# Side-chain chemistry at an antibody interface with a DUF721 protein

The largely helical site on this bacterial DUF721 domain-containing protein mixes nonpolar side chains with charged and hydroxyl-bearing ones. A binder must cover the nonpolar surface while compensating any polar group that it takes out of water.

Target sequence: MRKKNTELLSDVIRQVLREHHLDRPLNEKRLIESWPLVLGTNIMQYTSELVVKNRILYVTLTSSVLRHDLFMSREEIKKSLNDRVGVEVIVDIVFK

Starting antibody Fv: VH: QVQLVQSGAEVKKPGSSVKVSCKASGGTLSNVRISWVRQAPGQGLEYLGYILPAIDWARYNQKFKGRVTITADKSTSTAYMELSSLRSEDTAVYYCARIDDDDETGKTRAYWGQGTMVTVSS VL: DVVMTQSPLSLPVTLGQPASISCRSSQSLDKEFGYIYLYWFQQRPGQSPRRLIYKVSNRDSGVPDRFSGSGSGTDFTLKISRVEAEDVGVYYCMQFNEFPATFGQGTKLEIK

In silico complex, binder last:
């Protein structure tokens, strides 16, 4: 009974967040967490900043070769990140 | 100081596959792009694709889509290029190369392997 | 793909005289992270290619200062101020602003 009420309340909370576009920070966090899932865990050794602002993912990389190569693949990376979240979180990636 | 040493020449029949190795001696494959480039006899240079061994990321020229696979083994500091469904026009010298560098100062050197002749004949 | 067109394709030069090789891209090569990814390679007879110039104008280590690169937009140039016998070979431009990297057809430099 108590477990069932908690599950129903959780479902309502998720629905309310979605309907009022309040799930954006959660989806942004999930997108950022997908970065090493798309590019492999070793990418984190080279990633010094990873932040979403205004539907743009800002990525700072400590390797110029990685930065350039990933820039050239940015549309594929964008699609993979959004697909893992299940919604279009970002519309562009900016590499620094 | 760093050398890229490639596997020896190969003679292949049409429809078969070839796998060329590229060993980095005197260094590692970390933080570098290993590119593969070919040159048909008497012809210019043609880019096949690359691998970033540090993150196991490979990208292929669409001209060769479905026929080229580029891999690396960091434990042996060796990159590989496999070309399948060989045709006579695939006869060429195949190079592995570090064409660009990972140096903000621009002082990192480019290195090319000695080349591997692959001959495809019936 | 970005098409790179070299001119001339054959370049006979008298020893000690200057040489100039043009490379034109099918679209503008704009700066990416402060650089245009335009390269020049030299291939001596029977040898692997060697990088001479990276990112338009930067000479590689060990490349003589008689080699210089310049250009922007769609037009790029490799100059040799005084040609020497060791300069015989084929010269290629390459762009890597966009994938795949693409090369010019090559310019064969020969001594008259």
């Amino acid at each position: 009974m108590r477990k069932k009420n908690t599950e129903l309340l959780s479902d309502v909370i998720r629905q309310v967040l979605r309907e009022h576009h309040l799930d954006r920070p959660l989806n942004e966090k999930r997108l950022i967490e997908s970065w090493p899932l798309v590019l492999g865990t070793n990418i984190m050794q080279y990633t010094s900043e990873l932040v979403v602002k205004n539907r743009i993912l800002y990525v700072t990389l400590t390797s110029s070769v990685l930065r350039h190569d990933l820039f050239m693949s940015r549309e594929e990376i964008k699609k993979s990140l959004n697909d893992r979240v299940g919604v279009e979180v970002i519309v562009d990636i900016v590499f620094k | 100081q760093v050398q890229l040493v490639q596997s020896g020449a190969e003679v292949k029949k049409p429809g078969s596959s070839v796998k060329v190795s590229c060993k980095a001696s005197g260094g590692t494959l970390s933080n570098v792009r290993i590119s593969w480039v070919r040159q048909a006899p008497g012809q210019g240079l043609e880019y096949l694709g690359y691998i970033l061994p540090a993150i196991d990321w490979a990208r292929y020229n669409q001209k060769f889509k479905g026929r080229v696979t580029i891999t690396a083994d960091k434990s042996t500091s060796t990159a590989y290029m496999e070309l399948s469904s060989l045709r006579s026009e695939d006869t060429a010298v195949y190079y592995c190369a570090r064409i660009d560098d990972d140096d903000e100062t621009g002082k990192t050197r480019a290195y090319w392997g000695q080349g591997t002749m692959v001959t495809v004949s019936s | 793909d970005v098409v790179m067109t070299q001119s001339p394709l054959s370049l006979p030069v008298t020893l000690g005289q200057p040489a100039s090789i043009s490379c034109r891209s099918s679209q503008s090569l704009d700066k990416e992270f402060g650089y245009i990814y335009l390269y020049w390679f030299q291939q001596r007879p029977g040898q692997s290619p060697r990088r001479l110039i990276y990112k338009v104008s930067n000479r590689d280590s060990g490349v003589p200062d008689r080699f210089s690169g310049s250009g922007s937009g769609t037009d790029f140039t490799l100059k040799i101020s005084r040609v020497e016998a060791e300069d015989v070979g084929v010269y290629y431009c390459m762009q890597f602003n966009e994938f795949p990297a693409t090369f010019g057809q090559g310019t064969k430099l020969e001594i008259k």

Structures and binding outcomes alike are computed, not measured. Binder residues are marked HC (heavy chain) or LC (light chain), and numbering is sequential along each chain.

## HC R to F at position 33 and D to N at position 102

HC R33, in CDR-H1, lies against target V65 and forms a salt bridge with target D69, while HC D102, in CDR-H3, grazes target S64 and V65. The binder bearing F and N here is predicted to engage the target far less tightly than the starting design. No reliable pose emerges, so the lost charge pair is only a possible cause.

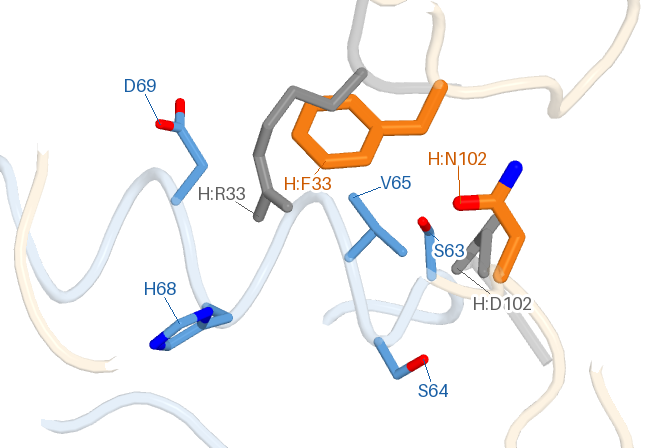
HC R to F at position 33 and D to N at position 102 near target S64, V65 and D69, with old side chains gray, new ones orange and target residues blue. These views use one predicted model apiece and draw its polar contacts as dashes; the description keeps to bonds found in a majority of the models.

## HC R to T at position 33 and LC Y to Q at position 37

This design replaces the salt-bridging HC R33 and also LC Y37, which rests on target H68 from CDR-L1. In predicted binding, the pair is neither a gain nor a loss, and it is not kept. LC Q37 still meets target H68, HC T33 and Y50 hydrogen-bond to target D69, and HC R59 pairs with target E76. These bonds may offset the missing bridge.

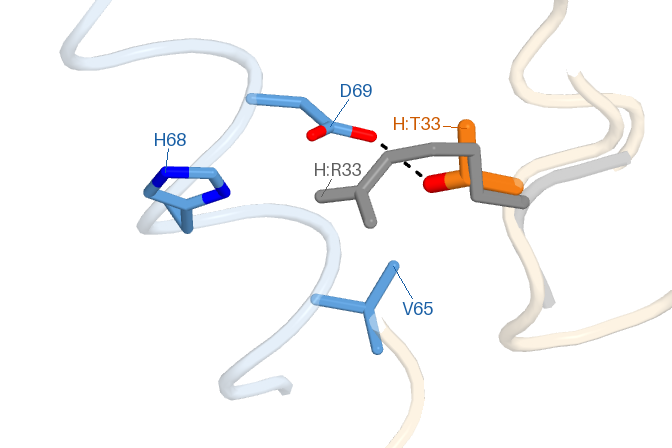
HC R to T at position 33, with target V65, H68 and D69.

## HC I to L at position 55 and W to M at position 57

In CDR-H2, HC I55 contacts target N42, I43 and L66, and HC W57 covers target L39, L70 and I77. Predicted affinity after both mutations stands below that of the start. The pose shifts: HC L55 meets target Y46, HC M57 only brushes target D69, and HC R33 loses its salt bridge. Shape seems to matter here as well as hydrophobicity.

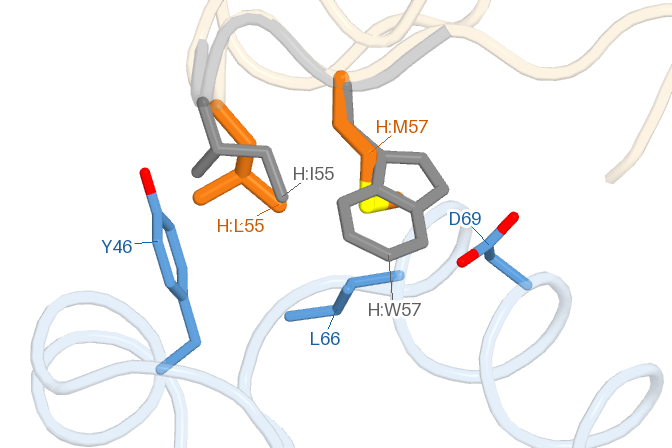
HC I to L at position 55 and W to M at position 57 near target Y46, L66 and D69, with the old binder overlaid on the new pose.

## HC R to V at position 33 and LC Y to R at position 37

The original residues touch target V65 and D69 (HC R33) and target H68 (LC Y37). Replacing them yields a looser binder in the prediction. HC V33 and LC R37 keep the contacts with target V65 and H68, respectively. Unlike the similarly sized threonine, valine cannot hydrogen-bond to target D69, a plausible cost, although the LC mutation may contribute.

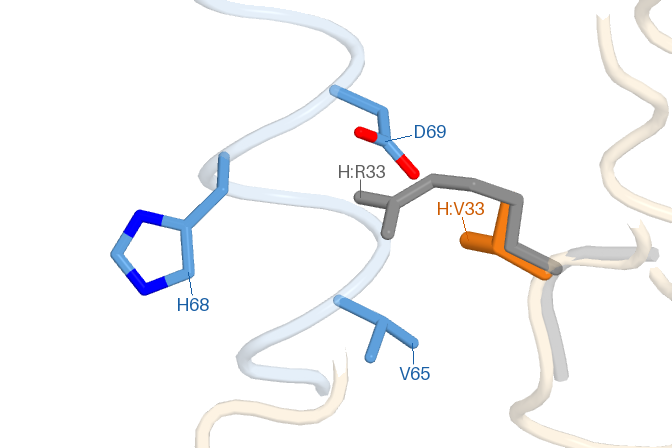
HC R to V at position 33, with target V65, H68 and D69.

## HC W to N at position 57

Here HC W57, whose ring covers target L39, L70 and I77, changes alone. The binder bearing N is expected to hold the target less tightly than the start. HC N57 hydrogen-bonds to target D69, but HC L52 leaves target L66, and HC I55 leaves target N42 and I43. New polar bonds apparently cannot replace the ring and the packing it supports.

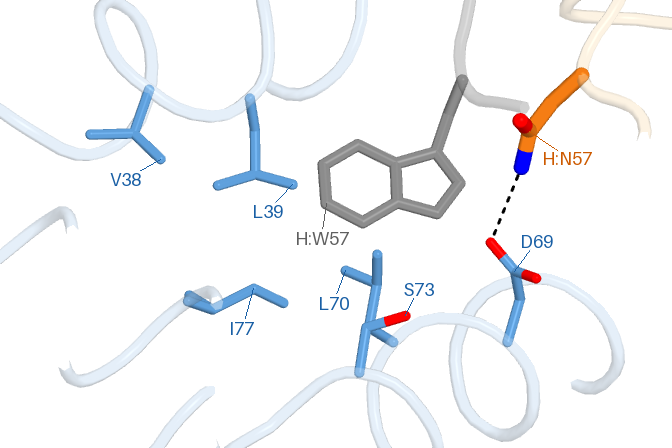
HC W to N at position 57, with target L39, D69, L70 and I77.

## HC N to E at position 31 and LC F to W at position 96

HC N31, in CDR-H1, hydrogen-bonds to target Y46. LC F96, in CDR-L3, sits against target H68 and M72, and its backbone bonds to the former. In predicted binding, the mutations are a large step backward from the start. The complex cannot be modelled confidently, leaving both added charge and added bulk as candidate causes.

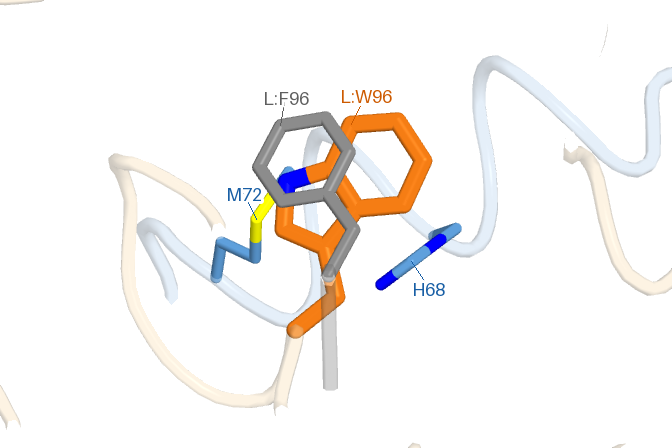
LC F to W at position 96, with target H68 and M72.

## HC Y to K at position 50 and D to H at position 102

HC Y50, in CDR-H2, leans on target D69, and HC D102 skims target S64 and V65. Computed affinity after these mutations stands above that of the start, making this the best design so far. HC K50 adds a salt bridge to target D69, while HC H102 settles against target S64 with a backbone hydrogen bond. Either could account for the gain, and both are carried forward.

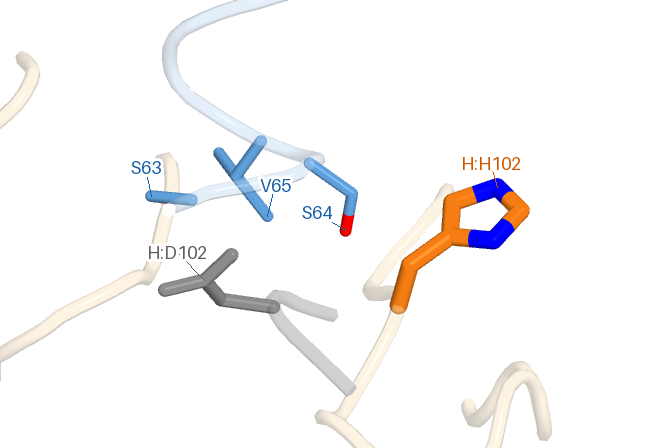
HC D to H at position 102, with target S63, S64 and V65.

## HC K to Y at position 50 and D to F at position 101

HC K50 pairs with target D69, whereas HC D101, in CDR-H3, scarcely reaches target V65. The mutations yield a much looser predicted binder than the best design so far. HC Y50 touches target D69 without a salt bridge, and HC F101 finds no firm contact. Losing the bridge probably matters, but the two effects cannot be separated.

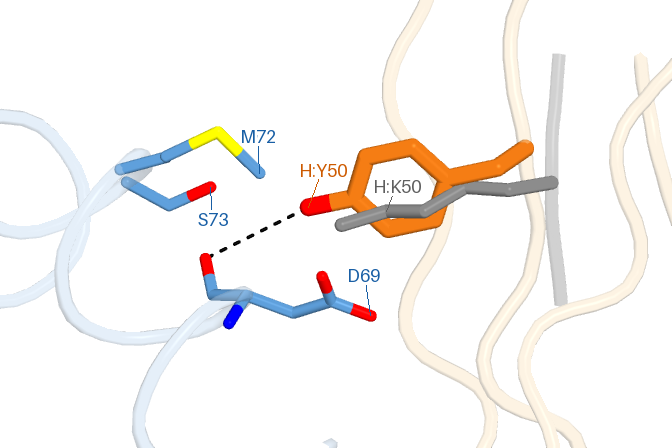
HC K to Y at position 50, with target D69, M72 and S73.

## HC D to N at position 103

HC D103, in CDR-H3, has no persistent target contact. The binder bearing N is predicted to engage about as tightly as the best design so far, which is retained. The amide also finds no partner, suggesting that this charge matters little.

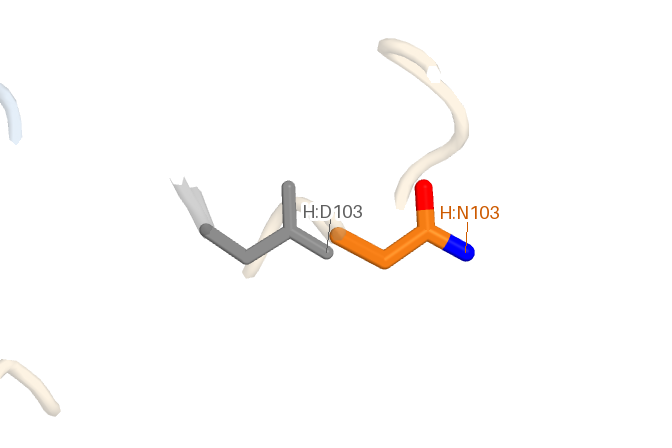
HC D to N at position 103, with the old binder overlaid on the new pose and no target residue close enough to draw.

## HC D to S at position 100

HC D100, in the same loop, lightly touches target H68. In modelled binding, serine is neither a gain nor a loss, and it is not adopted. The faint contact disappears and presumably contributes little.

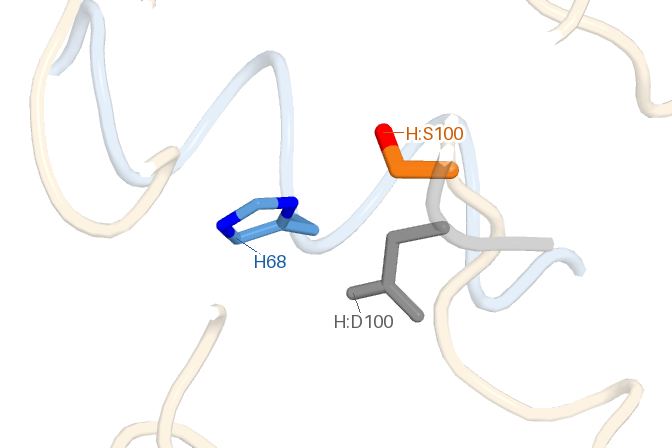
HC D to S at position 100, with target H68.

## HC E to P at position 104

HC E104, further along CDR-H3, just reaches target T62. Expected affinity with proline stands level with that of the best design so far, which stays unchanged. Proline makes no lasting contact, and the loop appears to tolerate its rigidity.

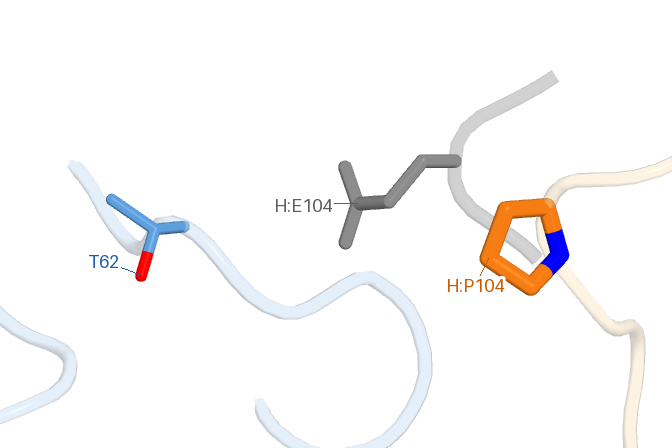
HC E to P at position 104, with target T62.

## LC Y to G at position 37

LC Y37 rests on target H68. Removing its side chain yields a looser predicted binder than the best design so far. Glycine loses the contact, and although LC F33 and Y35 now meet target H68, they seem to be incomplete substitutes.

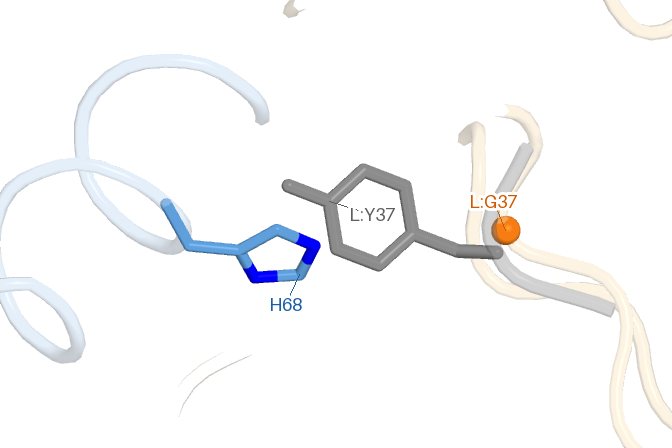
LC Y to G at position 37, with target H68.

## HC K to R at position 50 and LC E to V at position 32

HC K50 bridges to target D69, and LC E32, in CDR-L1, lies against target F71. The binder bearing R and V is predicted to engage more tightly than the best design so far, and both mutations are kept. The contacts are unchanged and do not explain the gain. Arginine may fit the carboxylate better, or valine may better suit the nonpolar ring.

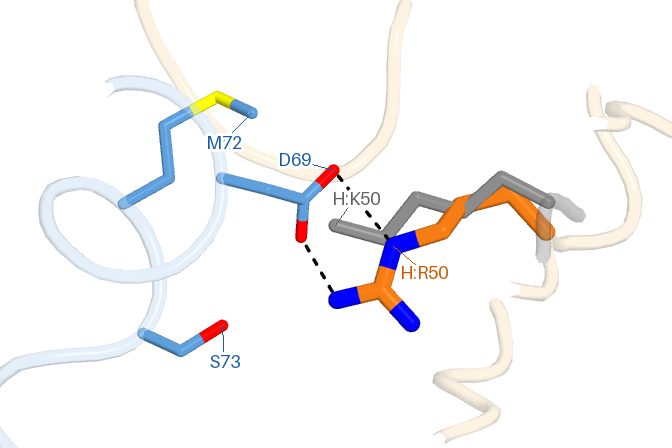
HC K to R at position 50, with target D69, M72 and S73.

## HC R to Y at position 33 and R to Q at position 59

HC R33 now contacts target V65, H68 and D69. HC R59, in CDR-H2, hydrogen-bonds to target S73 and the M72 backbone and pairs with target E76. In predicted binding, these mutations are a large step backward from the best design so far. No dependable pose results; removing both salt-bridging arginines is a likely cause.

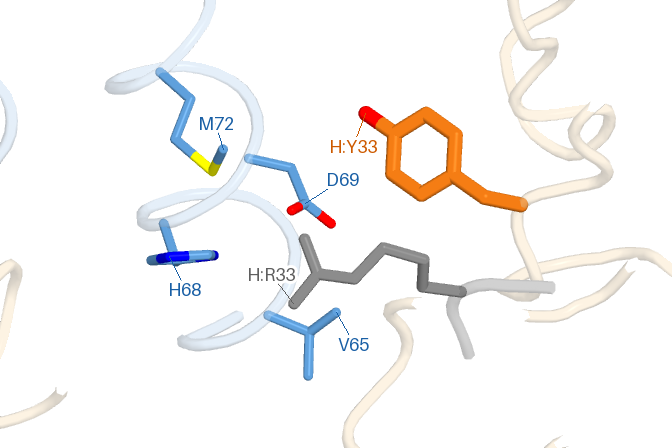
HC R to Y at position 33, with target V65, H68, D69 and M72.

## HC I to T at position 99

HC I99, in CDR-H3, makes no stable target contact. Predicted affinity with threonine stands above that of the best design so far, and the mutation is kept. HC T99 only grazes target V65, but HC D101 gains hydrogen bonds to target S63 and the S64 backbone. The benefit is probably indirect, with a resettled loop outweighing some packing lost by HC R33 and I55.

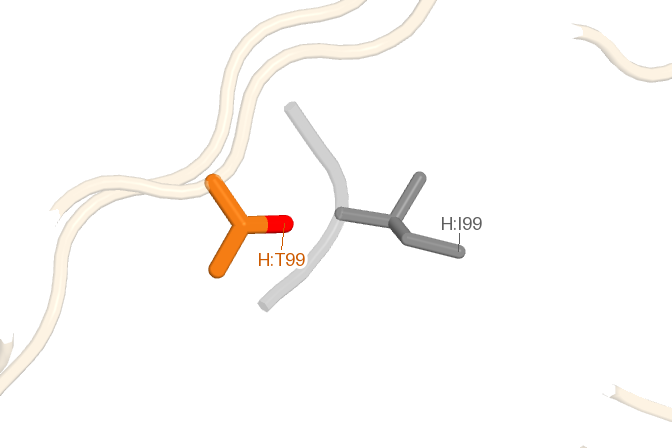
HC I to T at position 99, with the old binder overlaid on the new pose and no target residue close enough to draw.

## HC S to Y at position 30 and L to Y at position 52

HC S30, in CDR-H1, brushes target Y46, and HC L52, in CDR-H2, fits against target L66 and D69. The tyrosines yield a looser predicted binder than the best design so far. HC Y30 remains peripheral, and HC Y52 hydrogen-bonds to target D69 and the V65 backbone. However, HC H102 releases target S64, and HC R33 loses its bond to target H68, perhaps through crowding.

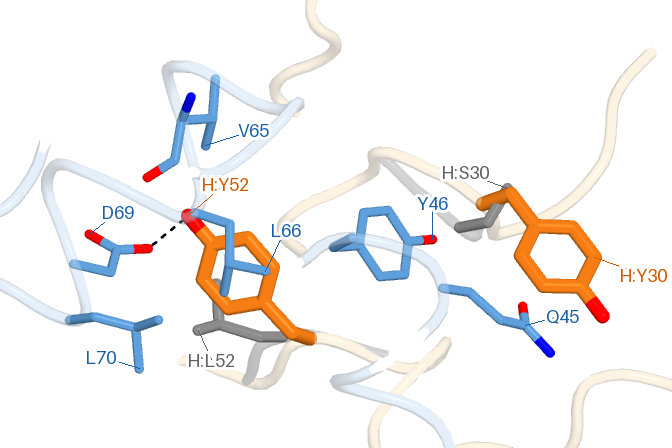
HC S to Y at position 30 and L to Y at position 52, with target Y46, V65, L66 and D69.

## What the target asks of a binder

The best design overall combines HC Y to R at position 50, I to T at position 99 and D to H at position 102 with LC E to V at position 32. Its interface is confidently modelled, and its predicted binding is far better than that of the start.

Final sequence: VH: QVQLVQSGAEVKKPGSSVKVSCKASGGTLSNVRISWVRQAPGQGLEYLGRILPAIDWARYNQKFKGRVTITADKSTSTAYMELSSLRSEDTAVYYCARTDDHDETGKTRAYWGQGTMVTVSS VL: DVVMTQSPLSLPVTLGQPASISCRSSQSLDKVFGYIYLYWFQQRPGQSPRRLIYKVSNRDSGVPDRFSGSGSGTDFTLKISRVEAEDVGVYYCMQFNEFPATFGQGTKLEIK

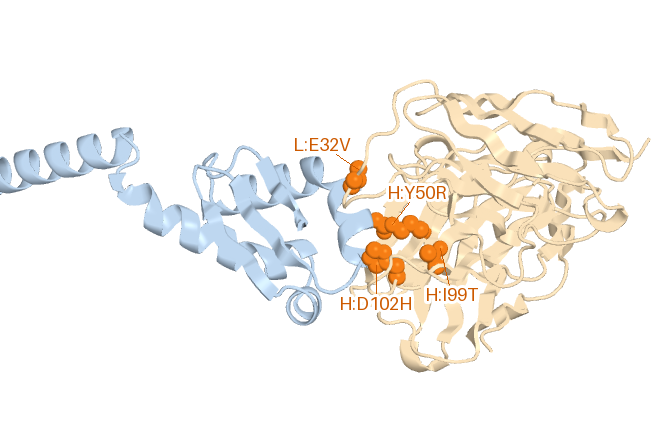
The final complex, with the target pale blue, the binder pale orange and side chains that differ from the start as orange spheres.

The predictions favor positive partners for target D69, supplied by HC R33 and R50, although hydrogen-bonding threonine is tolerated at HC position 33 in one paired design. Nearby, they favor nonpolar HC L52, I55 and W57 over target I43, L66 and L70. LC V32 and F33 cover target F71, and LC Y37 and F96 lie against target H68. Polar bonds complete the interface, from HC R59 to target M72 and S73, and from HC D101 and H102 to target S63 through V65, apparently helped by HC T99.

The predictions disfavor trading HC W57 for a small polar residue or stripping the side chain from LC Y37. Less certainly, because the mutations come in pairs, they also disfavor aromatic or nonpolar residues at HC position 33 and extra bulk at HC position 52 or LC position 96.